# Fitting a helical minibinder to SoxS

The site on the Rhodobacterales regulatory protein SoxS posed a mixed chemical problem: aromatic rings, leucines and a glycine- and proline-containing loop lay among charged side chains. A binder had to cover the nonpolar surface while leaving those charges either paired or in water.

Target sequence: MVKLRSLVLGIALATGFMTAPARAELHLVMFEQDGCHYCIKWDNEIGPIYSKTAEGRTAPLKKVNLRKDWKSEITLTKGRPAFTPTFVLIRDGVEQARLEGYPGEDFFWGLIAKMIEKEPEWQAQLAENDSQSGG

Starting binder, 69 residues: MYHMAKNYIGKVYDLIKEKKPSLHFVKKFIDIVEEFDSIVENVDDPEEAELKFQEVYWKLKVFAQLIND

Structure prediction before any mutation:
């Protein structure tokens, strides 16, 4: 059976039809820069496993260089990050929540999970995982 | 970062008094303060100390977010 989701990807926008691809709309954006000590630490400790977690599937990681042109795609409601790394939960290009810096594994997961669990995409991802056997 | 982290310890202490979180959270705060004190006592290299104080500051900010909700 062809999934209706693929047929409606180009339609959008004004109609209020509900698409199921909430994962494509929610991202965890990691603002980084060259030579960032704690960006490297995050890459070593979290990076290999992030996409393998429920959190990572719900809010896929996108890396953005703070020193490059990111403003055309992202609206930050709490201003430019003062530190790298800074993790911003983005839905449809707009900031929902942020974690400033990298506070180590335990605090990272604690806050990231809490941020993502507040989003409707979290429940949609859990439901989609349960039904994923059929596509 | 020393002064920012030190000042934020005070802010979190006040927040703990207001929110009265579980003992589990109070213990986490004590661990962060002990980490701060250890940096002051044991880290001689200024660049290393700055990085470690920055991490403590981020821990404090995240901790505050976790208990404020």
């Amino acid at each position: 059976m062809v999934k209706l989701r693929s047929l409606v990807l180009g339609i959008a926008l004004a109609t209020g039809f509900m698409t199921a691809p909430a994962r494509a709309e929610l991202h965890l954006v990691m603002f980084e820069q060259d030579g960032c000590h704690y960006c490297i630490k995050w890459d070593n400790e979290i990076g290999p496993i992030y996409s393998k977690t429920a959190e990572g599937r719900t809010a896929p990681l996108k890396k953005v260089n703070l020193r490059k042109d990111w403003k055309s795609e992202i609206t930050l409601t709490k201003g430019r990050p003062a530190f790298t790394p800074t993790f911003v939960l983005i839905r449809d290009g707009v900031e929902q929540a942020r974690l400033e810096g990298y506070p180590g594994e335990d605090f990272f997961w604690g806050l990231i999970a809490k941020m993502i669990e507040k989003e409707p995409e979290w429940q949609a991802q859990l439901a989609e995982n349960d039904s994923q056997s059929g596509g | 970062m020393y002064h920012m982290a030190k000042n934020y310890i005070g802010k979190v202490y006040d927040l703990i008094k207001e929110k009265k979180p579980s003992l589990h959270f109070v213990k986490k705060f004590i661990d962060i303060v002990e980490e701060f004190d250890s940096i002051v006592e044991n880290v001689d290299d200024p660049e290393e100390a700055e990085l470690k104080f920055q991490e403590v500051y981020w821990k404090l900010k995240v901790f505050a977010q976790l208990i404020n909700d």

All structures and binding effects were computed, with a model scoring each interface, and none was measured.

The starting binder made most of its contacts through helix 3. Each mutant was built from, and compared with, the best design so far, called the incumbent. All edits were to binder residues.

## Mutant 1: Lys28Val, Trp58Tyr

Lys28Val with Trp58Tyr ranked far lower than the start. Binder Trp58, in helix 3, had lain against target Tyr38, Phe83 and the stretch from Glu100 to Pro103, whereas Lys28 in helix 2 had no steady partner. The mutant could not be placed reliably. Altering the central ring was the likelier cause, though neither edit was isolated.

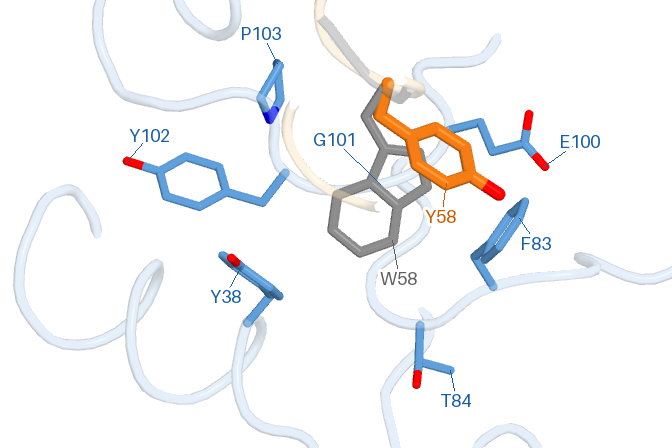
Trp58Tyr overlaid on the earlier pose, with the old side chain gray, the new one orange and target residues, including Tyr38, Phe83 and Pro103, blue. In every panel, a dashed line is a polar contact in that particular model; some don't hold up in repeat predictions, and the text doesn't count them.

## Mutant 2: Gln65Ser

Gln65Ser was predicted to be strongly deleterious. Late in helix 3, the glutamine had rested on target Leu111. Serine was perhaps too short to cover that leucine, but no trustworthy complex emerged to confirm this.

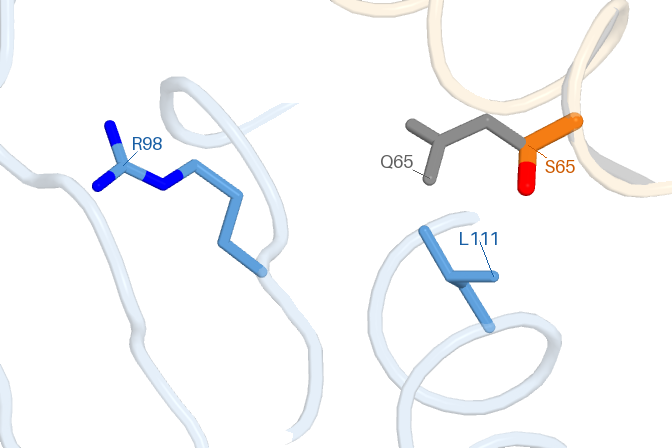
Gln65Ser overlaid on the earlier pose, beside target Arg98 and Leu111.

## Mutant 3: Lys28Ala, Leu51Tyr, Glu55Asp, Asp69Ile

Together, Lys28Ala, Leu51Tyr, Glu55Asp and Asp69Ile were far inferior by the score. Binder Leu51 had touched target His37 and Tyr38, Glu55 had hydrogen-bonded to target Tyr38 and paired with Lys41, and Asp69 had paired with target Lys114 and Lys118. Shortening one acid and removing the other may have cost salt bridges, but the uncertain pose left the cause open.

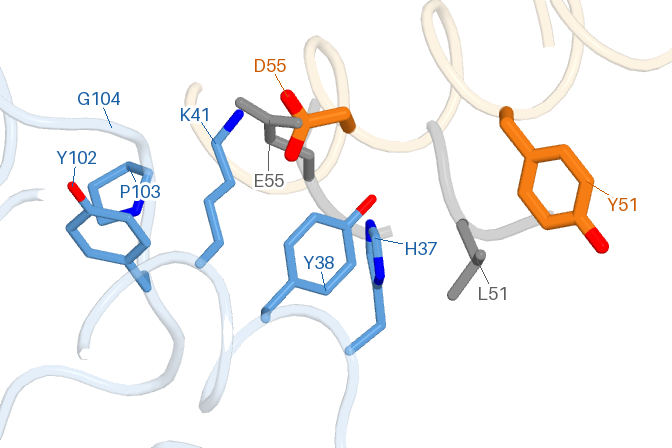
Glu55Asp and Leu51Tyr near target His37, Tyr38 and Lys41.

## Mutant 4: Gln54Tyr

Gln54Tyr ranked much lower. The helix 3 glutamine had leaned on target Phe83, and the mutant had no dependable docking geometry. A rigid phenol may have been hard to accommodate where a flexible chain had fitted.

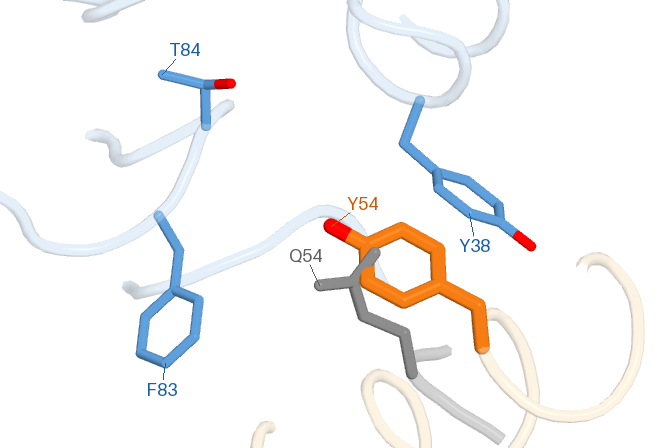
Gln54Tyr with target Tyr38, Phe83 and Thr84.

## Mutant 5: Gln54Phe

Gln54Phe was predicted to be highly deleterious too. Replacing the glutamine beside target Phe83 again left the placement unresolved. Since phenylalanine lacks tyrosine's hydroxyl, the shared ring or the lost amide was the more plausible problem.

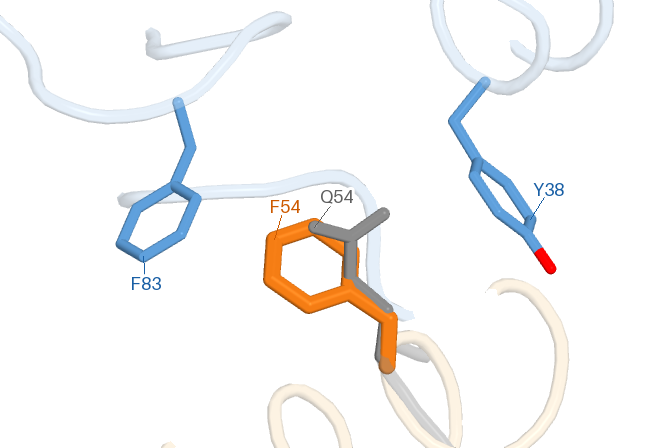
Gln54Phe beside target Tyr38 and Phe83.

## Mutant 6: Trp58Arg

With Trp58Arg, the design ranked far below the incumbent. The indole had covered target Tyr38, Phe83 and the loop around Tyr102, and no convincing arrangement was found without it. Arginine would presumably have brought a poorly solvated charge into this largely nonpolar patch.

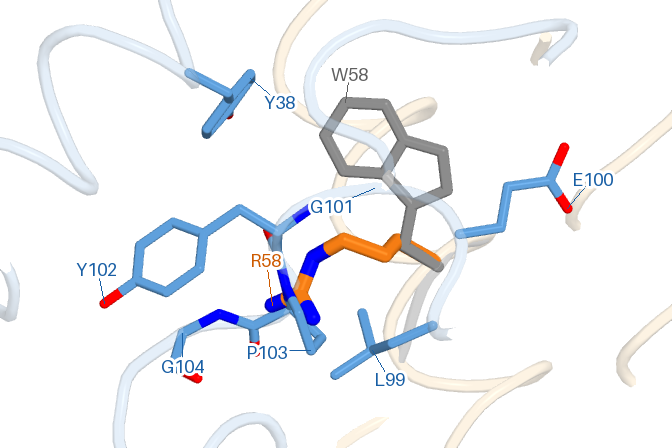
Trp58Arg overlaid on the earlier pose, near target Tyr38, Glu100, Tyr102 and Pro103.

## Mutant 7: Met1Glu, Tyr57Phe

Met1Glu plus Tyr57Phe was predicted to be neutral and was not kept. The binder's first residue lost its contact with target Phe83, while the ring at 57 in helix 3 retained its own. Neither the methionine nor the hydroxyl seemed essential.

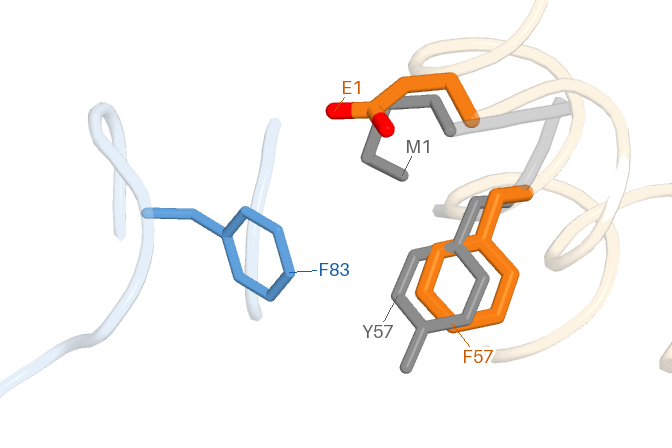
Tyr57Phe and Met1Glu around target Phe83.

## Mutant 8: Lys52Gln

Lys52Gln was inferior by the score. This helix 3 lysine had only grazed target Tyr38, yet the mutant's position became uncertain. The contacts did not explain the drop.

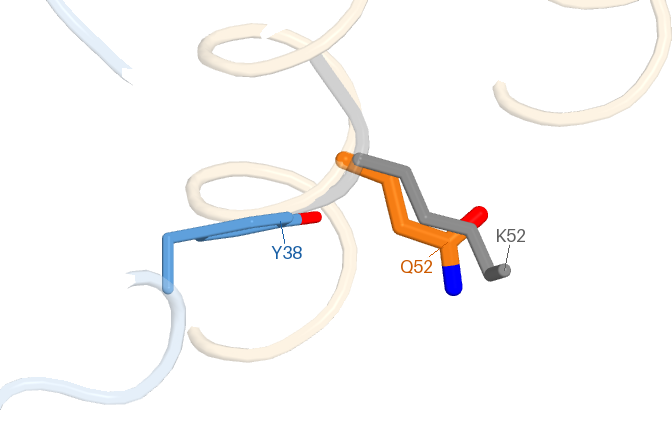
Lys52Gln next to target Tyr38.

## Mutant 9: Asp69Met

Asp69Met ranked higher and became the incumbent. The binder's last residue exchanged salt bridges to target Lys114 and Lys118 for packing against Leu111 and Lys114. Exposed ion pairs compete with water, so covering a leucine and a lysine's hydrocarbon stem may have been worth more.

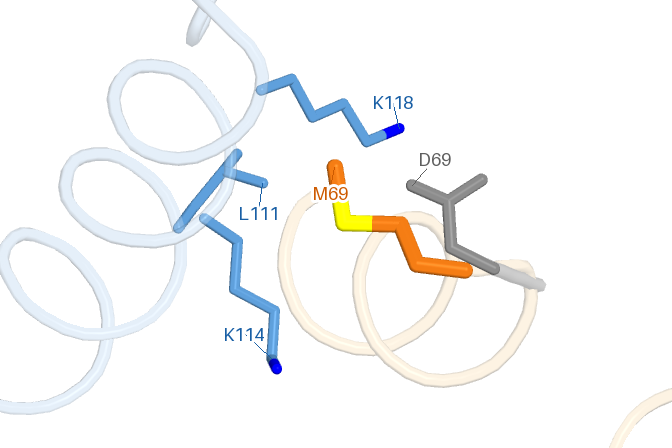
Asp69Met with target Leu111, Lys114 and Lys118.

## Mutant 10: Glu35Gln, Ser38Lys, Leu51Asp, Met69Asp

The set Glu35Gln, Ser38Lys, Leu51Asp and Met69Asp was predicted to be deleterious. Binder positions 35 and 38, in helix 2, had no lasting contacts before or after. Asp51 kept the backbone hydrogen bond to target Tyr38 but lost leucine's packing there and on His37, while binder Asp69 returned to its salt bridges. Lost nonpolar contact at both ends of helix 3 plausibly contributed.

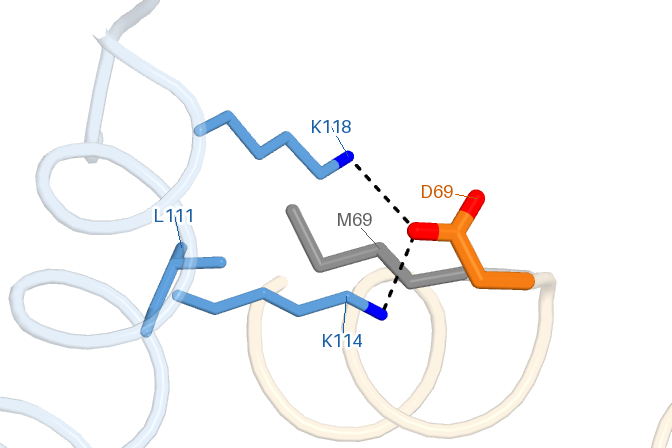
Met69Asp beside target Leu111, Lys114 and Lys118.

## Mutant 11: Val62Phe

By the score, Val62Phe was greatly inferior. The helix 3 valine had nestled among target Leu99, Pro103, Phe107 and Leu111. The mutant yielded no credible complex, suggesting that a phenyl ring overfilled this hollow.

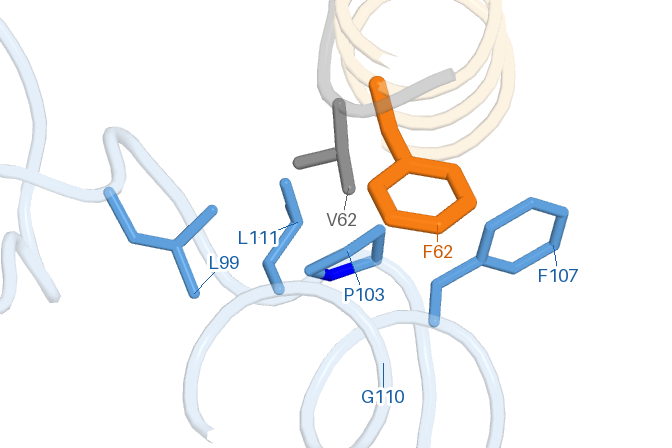
Val62Phe among target Leu99, Pro103, Phe107 and Leu111.

## Mutant 12: Trp58Phe, Val62Ala

Trp58Phe with Val62Ala was predicted to be strongly beneficial, and both joined Met69 in the incumbent. Phe58 kept tryptophan's partners except target Glu100, and Ala62 touched only target Pro103 and Phe107. Binder Gln54 gained packing on target Tyr38, while Glu55 lost its hydrogen bond to that residue. Smaller side chains a turn apart may have let the helix seat better.

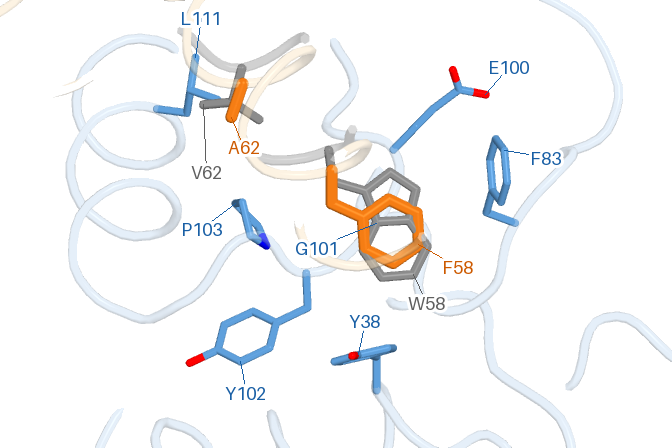
Trp58Phe and Val62Ala with target Tyr38, Phe83, Pro103 and Leu111.

## Mutant 13: Tyr8Arg, Gly10Lys, Leu66Phe, Met69Asp

Combining Tyr8Arg, Gly10Lys, Leu66Phe and Met69Asp gave a design that ranked far lower. The new helix 1 charges made no steady target contact. In helix 3, Phe66 lost target Phe107 but gained Gly110 and a backbone hydrogen bond to Lys114. Binder Asp69 traded target Leu111 for salt bridges, undoing an earlier gain, although its share of the decline was unknown.

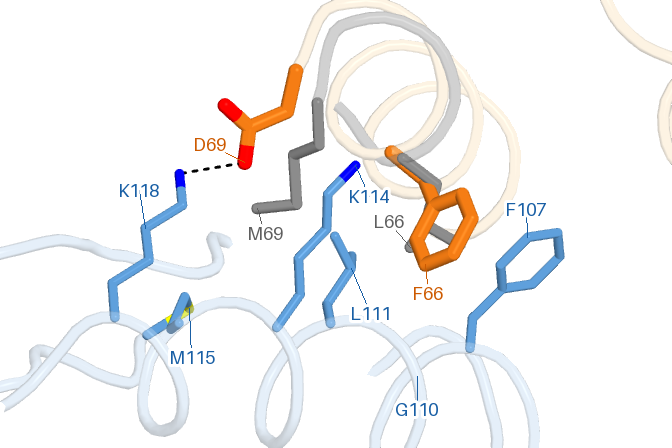
Leu66Phe and Met69Asp near target Phe107, Gly110, Leu111 and Lys114.

## Mutant 14: Met4Lys, Ser38Asp, Leu51Asp, Met69Asp

Met4Lys, Ser38Asp, Leu51Asp and Met69Asp were jointly predicted to be severely deleterious. In helix 1, Met4 had merely brushed target Phe83, and binder Ser38 had no regular partner. The new contacts could not be assigned with confidence, but as in mutant 10, acids replaced nonpolar residues that had covered target His37 and Leu111.

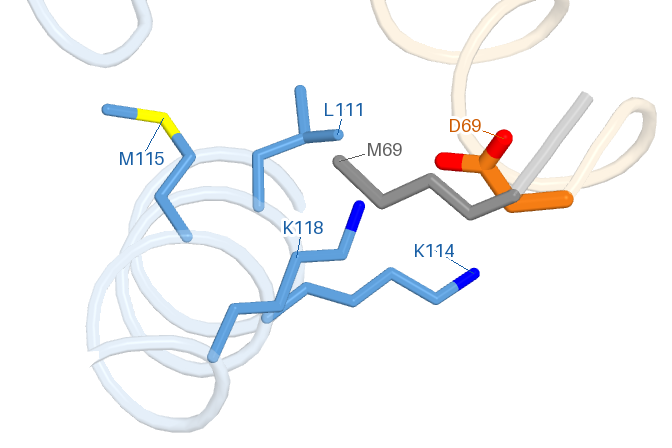
Met69Asp with target Leu111, Lys114, Met115 and Lys118.

## Mutant 15: Ala62Val

Ala62Val alone ranked far below the incumbent. Valine regained target Leu99 and Leu111, while binder Glu55 recovered its hydrogen bond to target Tyr38 but lost the salt bridge to Lys41. The extra bulk may have shifted the helix. In this background alanine was clearly favored despite touching less.

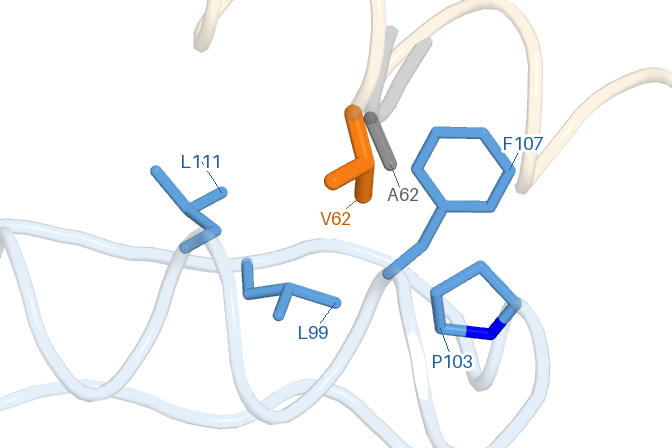
Ala62Val among target Leu99, Pro103, Phe107 and Leu111.

## Mutant 16: Lys28Trp, Leu66Trp

Lys28Trp with Leu66Trp was inferior by the score. Trp28 settled against target Phe107, which lysine had hardly reached, and Trp66 added target Gly110 to leucine's contacts. The added contacts did not account for the decline, though two indoles might have crowded that target helix.

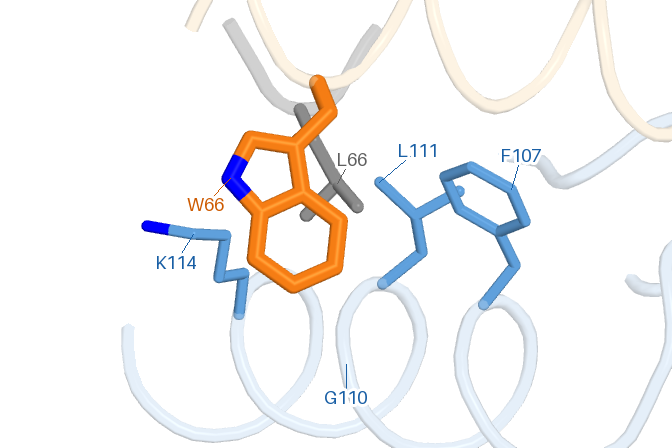
Leu66Trp against target Phe107, Gly110, Leu111 and Lys114.

## Mutant 17: Phe25Leu, Gln54Met, Ala62Val, Phe63Leu

Phe25Leu, Gln54Met, Ala62Val and Phe63Leu together were superior by the score, and all were carried forward. Leu25 in helix 2 had no steady partner, Met54 stayed on target Tyr38, and Leu63 stayed on target Phe107. Val62 again reached target Leu99 and Leu111. Binder Leu66 left target Phe107, and binder Glu55 regained its hydrogen bond to target Tyr38, this time keeping its salt bridge.

Because valine alone had ranked far lower, its companions apparently accommodated or outweighed it. The smaller neighbor at 63 could have made room, but no mutant isolated that edit.

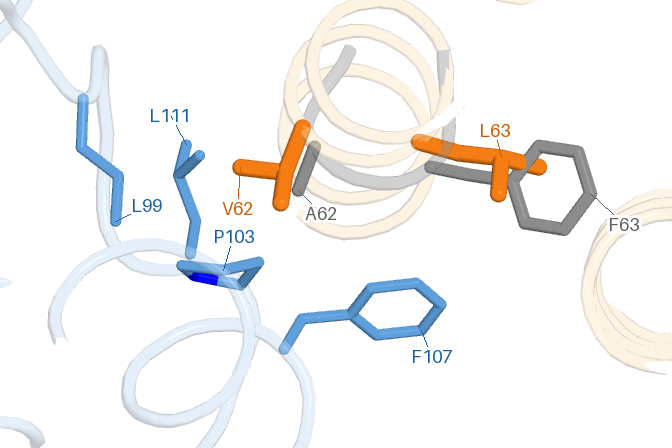
Ala62Val and Phe63Leu with target Leu99, Pro103, Phe107 and Leu111.

## Mutant 18: Leu51Tyr

Leu51Tyr ranked lower and was not kept. Tyrosine preserved leucine's contacts and added packing on target Tyr38, but binder Glu55 lost its hydrogen bond to that residue. The larger ring may have disturbed this neighboring polar contact.

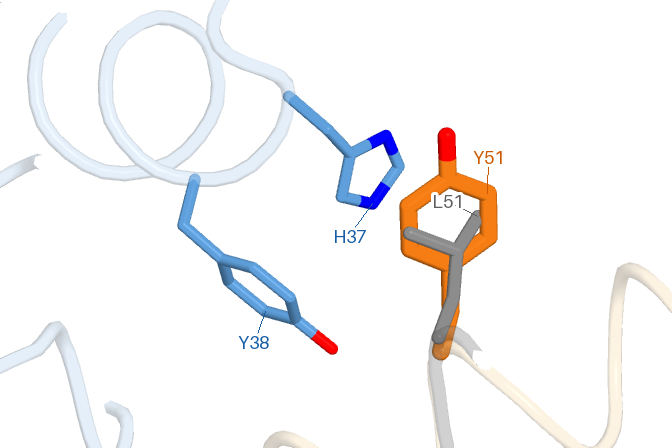
Leu51Tyr beside target His37 and Tyr38.

## The overall best design and the target's preferences

Mutant 17 was the best design: MYHMAKNYIGKVYDLIKEKKPSLHLVKKFIDIVEEFDSIVENVDDPEEAELKFMEVYFKLKVLAQLINM

It carried Phe25Leu, Gln54Met, Trp58Phe, Phe63Leu and Asp69Met, ranked far higher than the start, and had a confidently predicted interface.

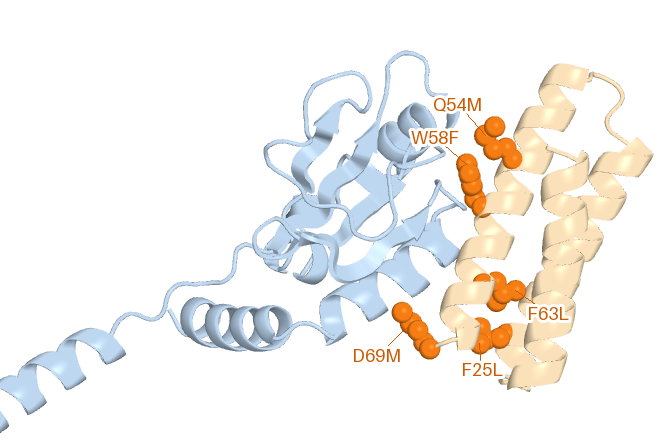
The whole final complex, with the target pale blue, the binder pale orange and side chains that differ from the start as orange spheres.

The predictions favored a helix 3 face of moderately sized nonpolar side chains. At its center, binder Phe58 covered target Tyr38, Phe83 and the Gly101 to Pro103 loop, and position 62 suited alanine or valine, depending on the surrounding sequence. Leucine at 51 and methionine at 69 were preferred at the ends. The best design also had methionine at 54, a ring at 57 and leucines at 63 and 66.

Polar contacts bordered this face in the model: binder Glu55 with target Tyr38 and Lys41, binder Lys61 with target Glu100, and binder Gln65 with the backbone of target Arg98.

In the backgrounds tried, the predictions disfavored aromatic rings at 51, 54 and 62, arginine at 58, glutamine at 52, serine at 65 and aspartate at 69. Aspartate at 51 and large rings at 66 appeared only in lower-ranking combinations, so the evidence against them was weaker. Overall, the computed rankings appeared to reward side chains that fitted together more than those that simply touched more of the target.